Mutational analysis of a nanobody designed against a putative bacterial endonuclease

The starting design was a nanobody whose three binding loops (CDR1 to CDR3) lay across strands, loops and helices of a putative bacterial endonuclease. All structures and binding outcomes described here were computed, and none was measured.

Target sequence: MVQHRYFVTIVANANRTIYIGVTSDLEQRIQQHSAKTFAGFTAQYGLSQLVYFEEFGDVRDAIEREKQLKGFRRAKKVALIEAQNPHWEDVAADWFS

Starting nanobody: QVQLQESGGGLVQAGDSLRLSCAASGRTSSLYFMGWFRQAPGKEREFVAGIYLSISRRHYADFVKGRFTISRDNVKNTVYLQMNSLKPEDTAVYYCAANTRLVGVRRAESMSYWGQGTQVTVSS

Modelled complex:
């Protein structure tokens, strides 16, 4: 079966520092990060959460969108996040419960 | 704007099965979650089952464990609720619901769109 799903993600820490990336397996990546976060309560790892994502059927579109988002000024990135997630909550919080 | 249309409700006997359908139309690309809620007389709407559309993760309320299955048609914006081993306690109006927000997607007060509801009645 051919996988056709790619994701541009925005991850943020408690200070709302933004990290933008691309993945082909969002669920697995979140499960791996959640397990590490729960297992290690350290300041280094405790606060980065998925706050936004977009889905693509073609990896080239995802990469192009990632580049575009990385080029936005912070205010534009913030507006994008807050349109769908006004309080910067962990989007994945309920996925595995 | 998104419109949700339920179908498949009806009157059945305890132990029977029903399959509910919910077709979404309009600006469906903005949806992140679709699911089912139900409301029995004198009660609040309660979550039954739902699916996160981007990751195909399914969730079920505890009271339906093993009896109900949610599924999605990958090429249509339609979700299905297969209800097996129905009990009189399952009698309710079943509502399709959808959310455009990335968080709070399983709470009734957070839903962006609702269908009109379809009656399911299970006689003993």

Residues are numbered sequentially along each chain. Nanobody Tyr32, in CDR1, rested on Phe53 of a target strand. CDR2 gathered Tyr52, Ile55, Arg57 and His59 around target Trp95, while CDR3 laid Leu102 and Val103 against target Val91 and its surroundings. Every mutation was made in the nanobody, and each mutant was compared with the reference, the best design up to that point.

1. L53I/L102G/V103A altered Leu53 in CDR2, which grazed target Arg5, and two CDR3 residues: Leu102, lying against target Tyr52, Phe53, Gln84 and Val91, and Val103, against target Glu89 and Val91. Predicted binding was weaker. No reliable pose emerged, plausibly because glycine and alanine left a largely nonpolar patch uncovered.

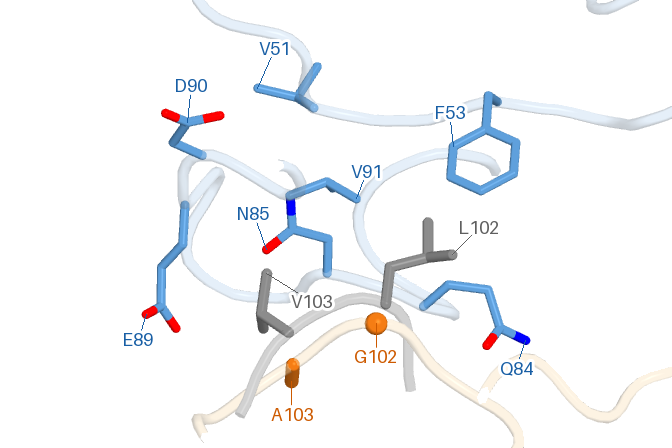
L102G and V103A overlaid on the starting pose near target Phe53, Gln84 and Val91, with old side chains gray, new ones orange and target residues blue. Only one of the repeated predictions is pictured each time, with dashes for its possible hydrogen bonds; a bond that most other predictions lack is treated as absent in the text.

2. Y32R/R101L replaced the ring resting on target Phe53 and a CDR3 arginine that skimmed target Gln84 and Pro86. The pair gave stronger predicted binding and became the reference. Arg32 hydrogen-bonded to target Gln84 and the backbone of target Phe53, while Leu101 settled against that same glutamine. Either the long hydrogen-bond donor or the closer packing could have been responsible.

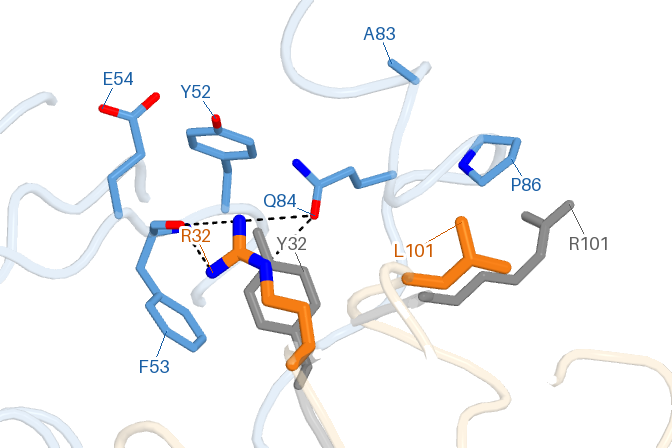
Y32R and R101L beside target Phe53, Gln84 and Pro86.

3. L53Y/L101F/V103T changed Leu53, whose backbone bonded to target Arg5, Leu101 on target Gln84, and Val103 on target Asn85, Glu89 and Val91. Binding was predicted to be weaker, and the pose was uncertain. The rings may have been too bulky, or threonine too polar.

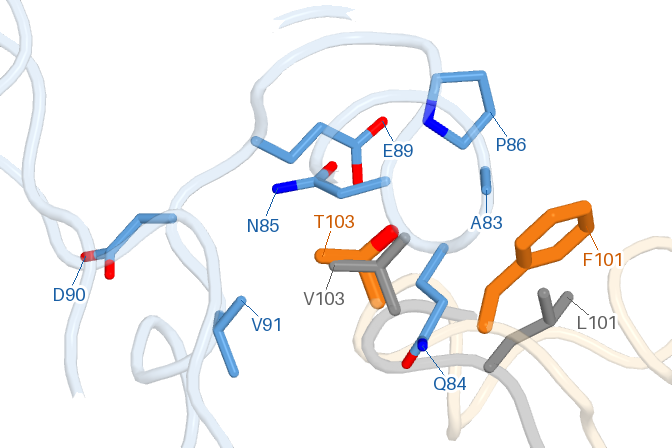
V103T and L101F near target Gln84, Glu89 and Val91.

4. Y52W/L102T/V103T enlarged nanobody Tyr52, which hydrogen-bonded to target Asp94 and leaned on target Trp95, and put threonines at the two positions covering target Val91. Predicted binding became much weaker, with no dependable pose. Hydroxyl groups probably suited this greasy surface poorly.

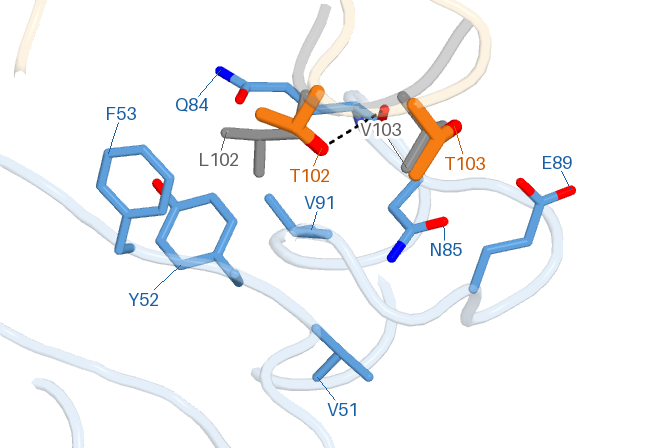
L102T and V103T facing target Tyr52, Phe53 and Val91.

5. Y52W/V105I/M111Y combined the same tyrosine replacement with changes at two CDR3 positions that had no steady target contact. Stronger binding was predicted, and all three were carried forward. Trp52 gave up the hydrogen bond but spanned target Phe53, Val91 and Trp95, suggesting that a broad ring suited this hydrophobic cluster. Ile105 only brushed target Asp94, and Tyr111 made no lasting contact. Elsewhere, nanobody Arg107 gained a salt bridge to target Glu89, and Val103 lost contact with target Asn85.

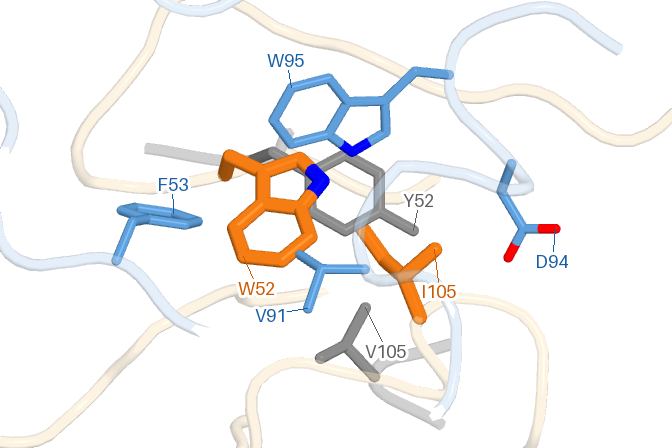
Y52W and V105I with target Phe53, Val91, Asp94 and Trp95.

6. R32L/R106N removed the arginine bonded to target Phe53 and Gln84, and another, in CDR3, that now only grazed target Asp94. The result was much weaker predicted binding. Leu32 touched the glutamine but could form neither hydrogen bond, the likeliest cost, since Asn106 retained the light contact of its predecessor.

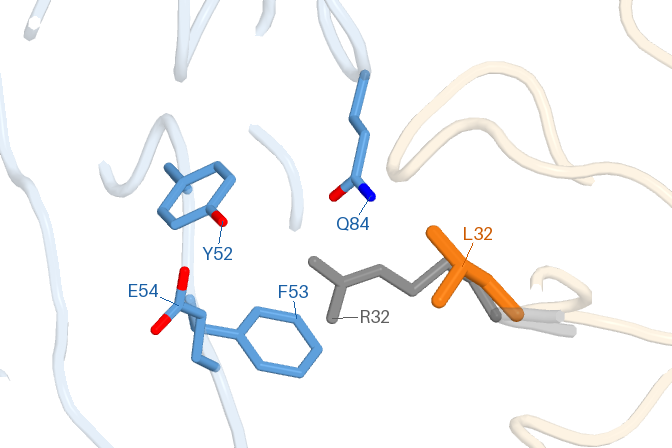
R32L next to target Phe53 and Gln84.

7. R32W/R57N/V103I changed the hydrogen-bonding Arg32, Val103 on target Glu89 and Val91, and Arg57, which formed a salt bridge with target Glu27 and both bonded to and lay against target Trp95. Predicted binding weakened sharply, and the nanobody could not be placed reliably. Losing two arginine anchors was a plausible cause.

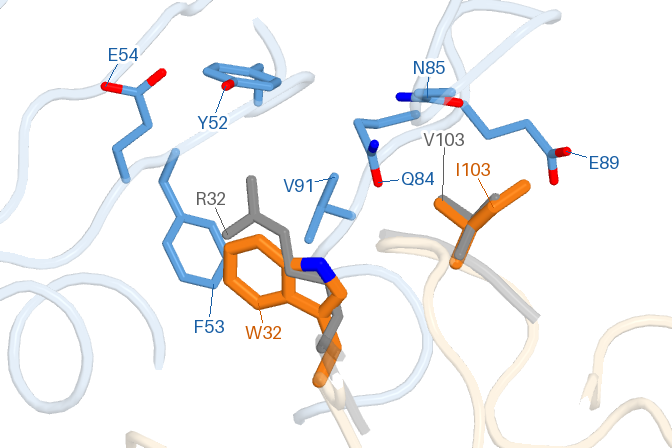
V103I and R32W near target Phe53, Gln84 and Val91.

8. R32N/L101N/I105V put asparagines at the two positions meeting target Gln84 and trimmed the residue brushing target Asp94. This mutant was predicted to bind far more weakly. Asn32 still bonded to the glutamine but not to the backbone of target Phe53, presumably for lack of reach. Asn101 and Val105 preserved the earlier contacts.

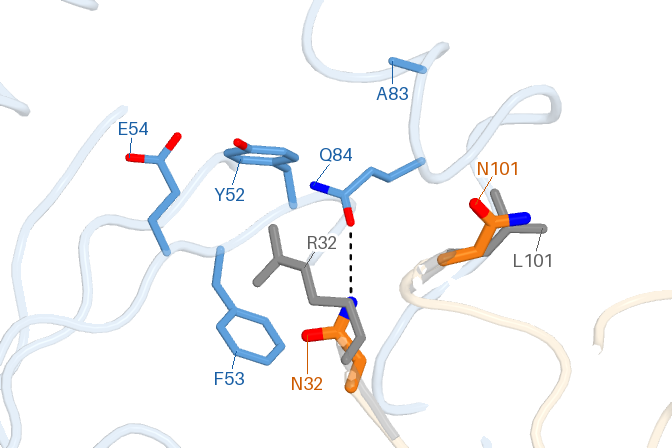
R32N and L101N around target Phe53 and Gln84.

9. S54T/T100P/R106M altered Ser54 in CDR2, which touched target Glu55 and bonded through its backbone to target Arg5, along with Thr100 and Arg106, in light contact with target Gln84 and Asp94 respectively. Much weaker binding was predicted, without a trustworthy pose. Threonine may have crowded the strand, or proline distorted CDR3.

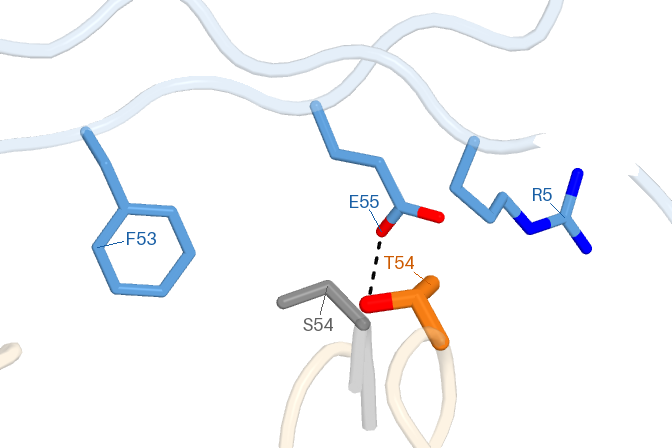
S54T beside target Arg5, Phe53 and Glu55.

10. R32S/S54P/T100S shortened the doubly bonded Arg32, placed proline against target Arg5 and Glu55, and pared down the threonine near target Gln84. Predicted binding was far weaker, and no clear pose was found. Serine probably could not span the arginine's partners, and proline may have strained CDR2.

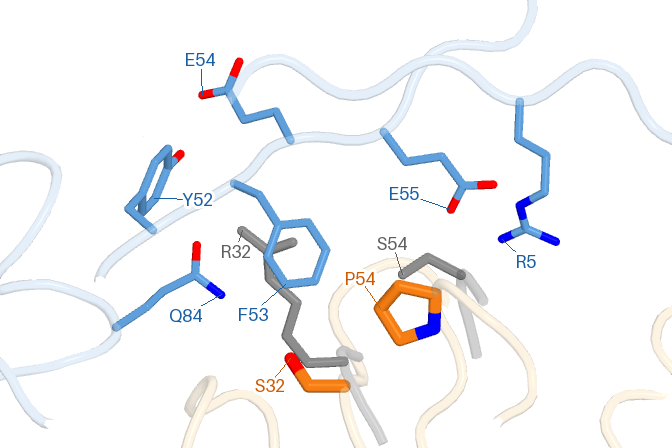
S54P and R32S with target Arg5, Phe53, Glu55 and Gln84.

11. L102S/I105G/R107I changed three CDR3 residues: the leucine covering target Tyr52, Phe53, Gln84 and Val91, the isoleucine near target Asp94, and the arginine paired with target Glu89. A large weakening of predicted binding followed. The pose was unresolved, consistent with losing both hydrophobic cover and a salt bridge.

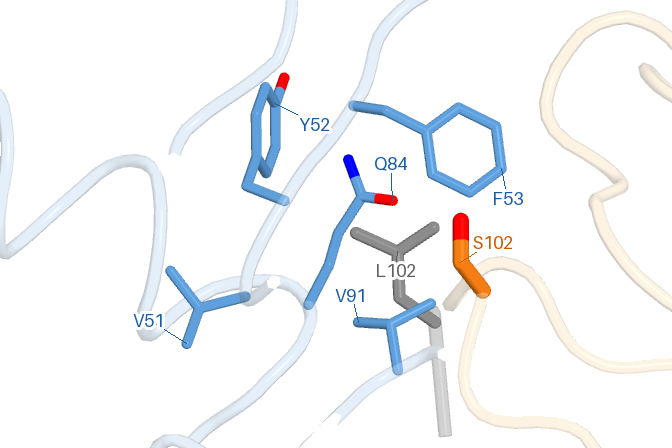
L102S overlaid on the reference pose among target Tyr52, Phe53, Gln84 and Val91.

12. R32Y/L101F/I105L placed rings at the two positions meeting target Gln84 and reshaped the residue beside target Asp94. Predicted binding was much weaker. Tyr32 touched the glutamine without hydrogen bonds, Phe101 only skimmed it and target Ala83, and Leu105 had no steady contact. Nanobody Leu102 also lost contact with target Val91, suggesting that the rings had shifted CDR3.

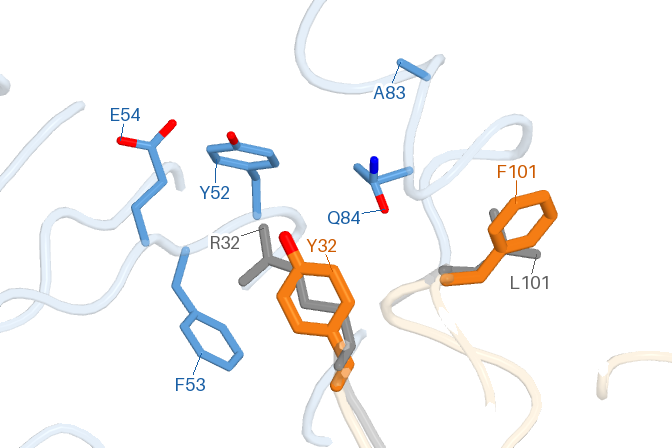
R32Y and L101F near target Phe53, Ala83 and Gln84.

13. R32S/L53I/T100H replaced the hydrogen-bonding Arg32 and two peripheral residues, Leu53 near target Arg5 and Thr100 near target Gln84. Binding was expected to be far weaker, and the placement was uncertain. The missing arginine was the simplest explanation, although the other mutations could have contributed.

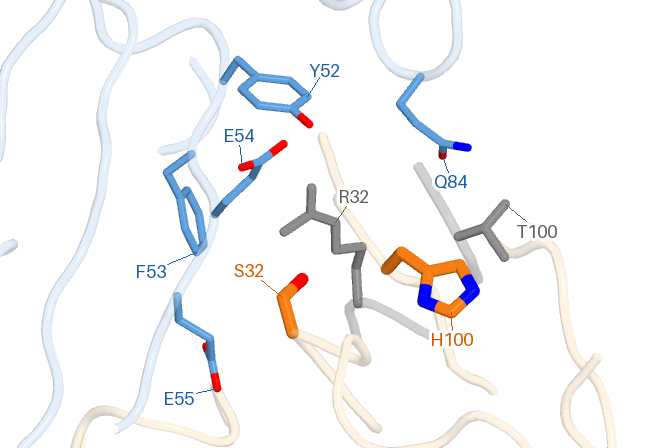
R32S and T100H beside target Phe53 and Gln84.

14. R32N/W52Y/I105V shortened Arg32, bonded to target Phe53 and Gln84, and reverted both Trp52, on the hydrophobic cluster, and Ile105, near target Asp94. The mutant showed weaker predicted binding. Asn32 scarcely reached the glutamine, nanobody Tyr52 met target Asp94 instead of the cluster, and nanobody Ile55 left target Phe7. Both polar anchoring and nonpolar cover seemed diminished.

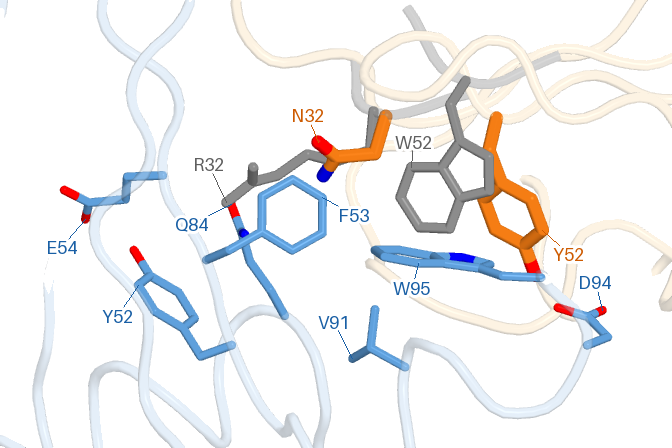
W52Y and R32N with target Phe53, Gln84, Asp94 and Trp95.

15. S29D/R32Y/L101R added a charge at a CDR1 position without steady contact and restored the original residues at the two positions meeting target Gln84. Predicted binding proved much weaker. Tyr32 only grazed target Phe53 and Gln84, Arg101 lay against target Pro86, and Asp29 found no partner. The loosened hold on the glutamine probably mattered most.

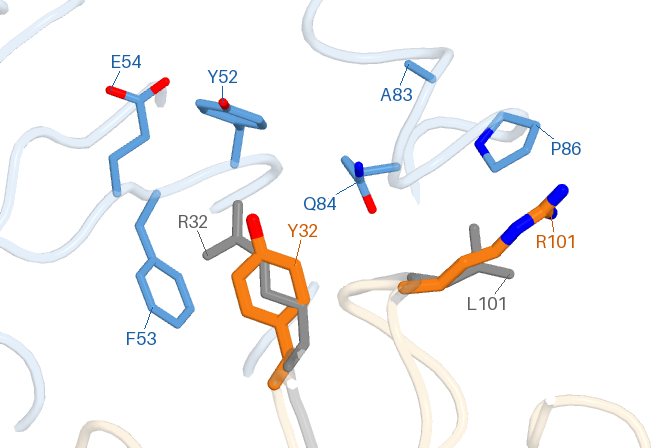
R32Y and L101R near target Phe53, Gln84 and Pro86.

16. L31I/L53S/S56D changed Leu31 in CDR1 and Ser56 in CDR2, neither in steady contact, and Leu53, which skimmed target Arg5. Predicted binding was stronger, making this mutant the reference. None of the new residues touched the target steadily, although nanobody Val103 regained target Asn85. Direct contacts did not explain the gain, which may have reflected loop shape.

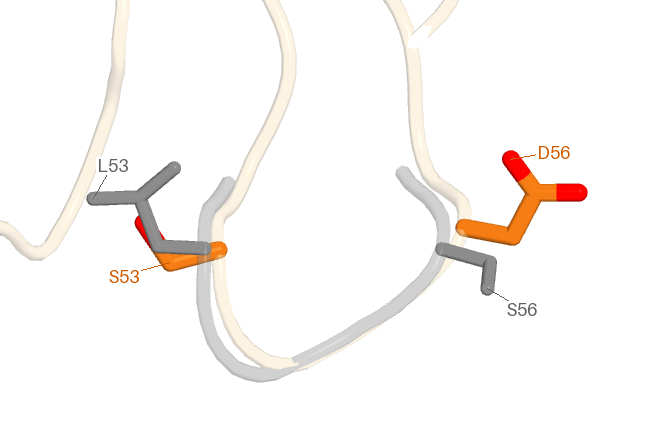
L53S and S56D, with no target residue close enough to be drawn.

17. R32N/W52Y/S53L replaced Arg32, bonded to target Phe53 and Gln84, Trp52 on the hydrophobic cluster, and the noncontacting Ser53. Far weaker binding was predicted. Asn32 made no hydrogen bonds, and Leu53 merely brushed target Arg5. Nanobody Tyr52 engaged target Asp94 and Trp95 but not Phe53 or Val91. Nanobody Arg57 and His59 gained contacts while Ser54, Ile55 and Val103 lost some, suggesting a shifted, poorer fit.

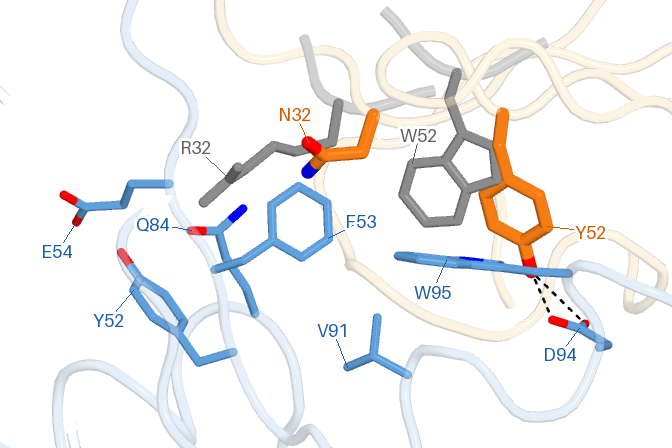
W52Y and R32N beside target Phe53, Gln84, Val91 and Trp95.

The best design overall was mutant 16, carrying L31I/Y32R/Y52W/L53S/S56D/R101L/V105I/M111Y. Its predicted binding was far stronger than that of the starting design, although its modelled interface was only moderately confident.

Final nanobody: QVQLQESGGGLVQAGDSLRLSCAASGRTSSIRFMGWFRQAPGKEREFVAGIWSSIDRRHYADFVKGRFTISRDNVKNTVYLQMNSLKPEDTAVYYCAANTLLVGIRRAESYSYWGQGTQVTVSS

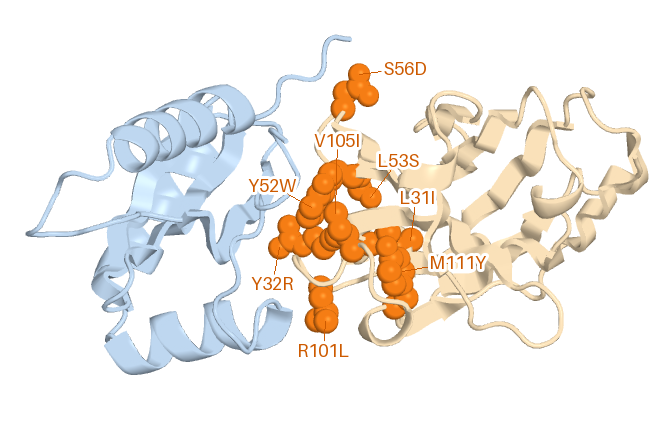
The final complex, with the target pale blue, the nanobody pale orange and side chains that differ from the start shown as orange spheres.

No mutation was tested alone, so individual preferences remained inferences. The predictions favored hydrophobic cover for target Tyr52, Phe53, Val91 and Trp95, supplied by a broad aromatic ring at nanobody position 52 and aliphatic side chains at 55, 102 and 103. They also favored a long hydrogen-bond donor at 32, reaching both target Gln84 and the backbone of target Phe53, with leucine alongside at 101. Around this core, nanobody arginines 57, 106 and 107 paired with target Glu27, Asp94 and Glu89 respectively, a small serine at 54 bonded to target Glu55, and nanobody His59 lay against target Asp94 and Trp95. The changes to avoid, judging by the mutants with weaker predicted binding, were replacement of Arg32 or the other interface arginines, small or polar residues at 102 and 103, phenylalanine at 101, and threonine or proline at 54.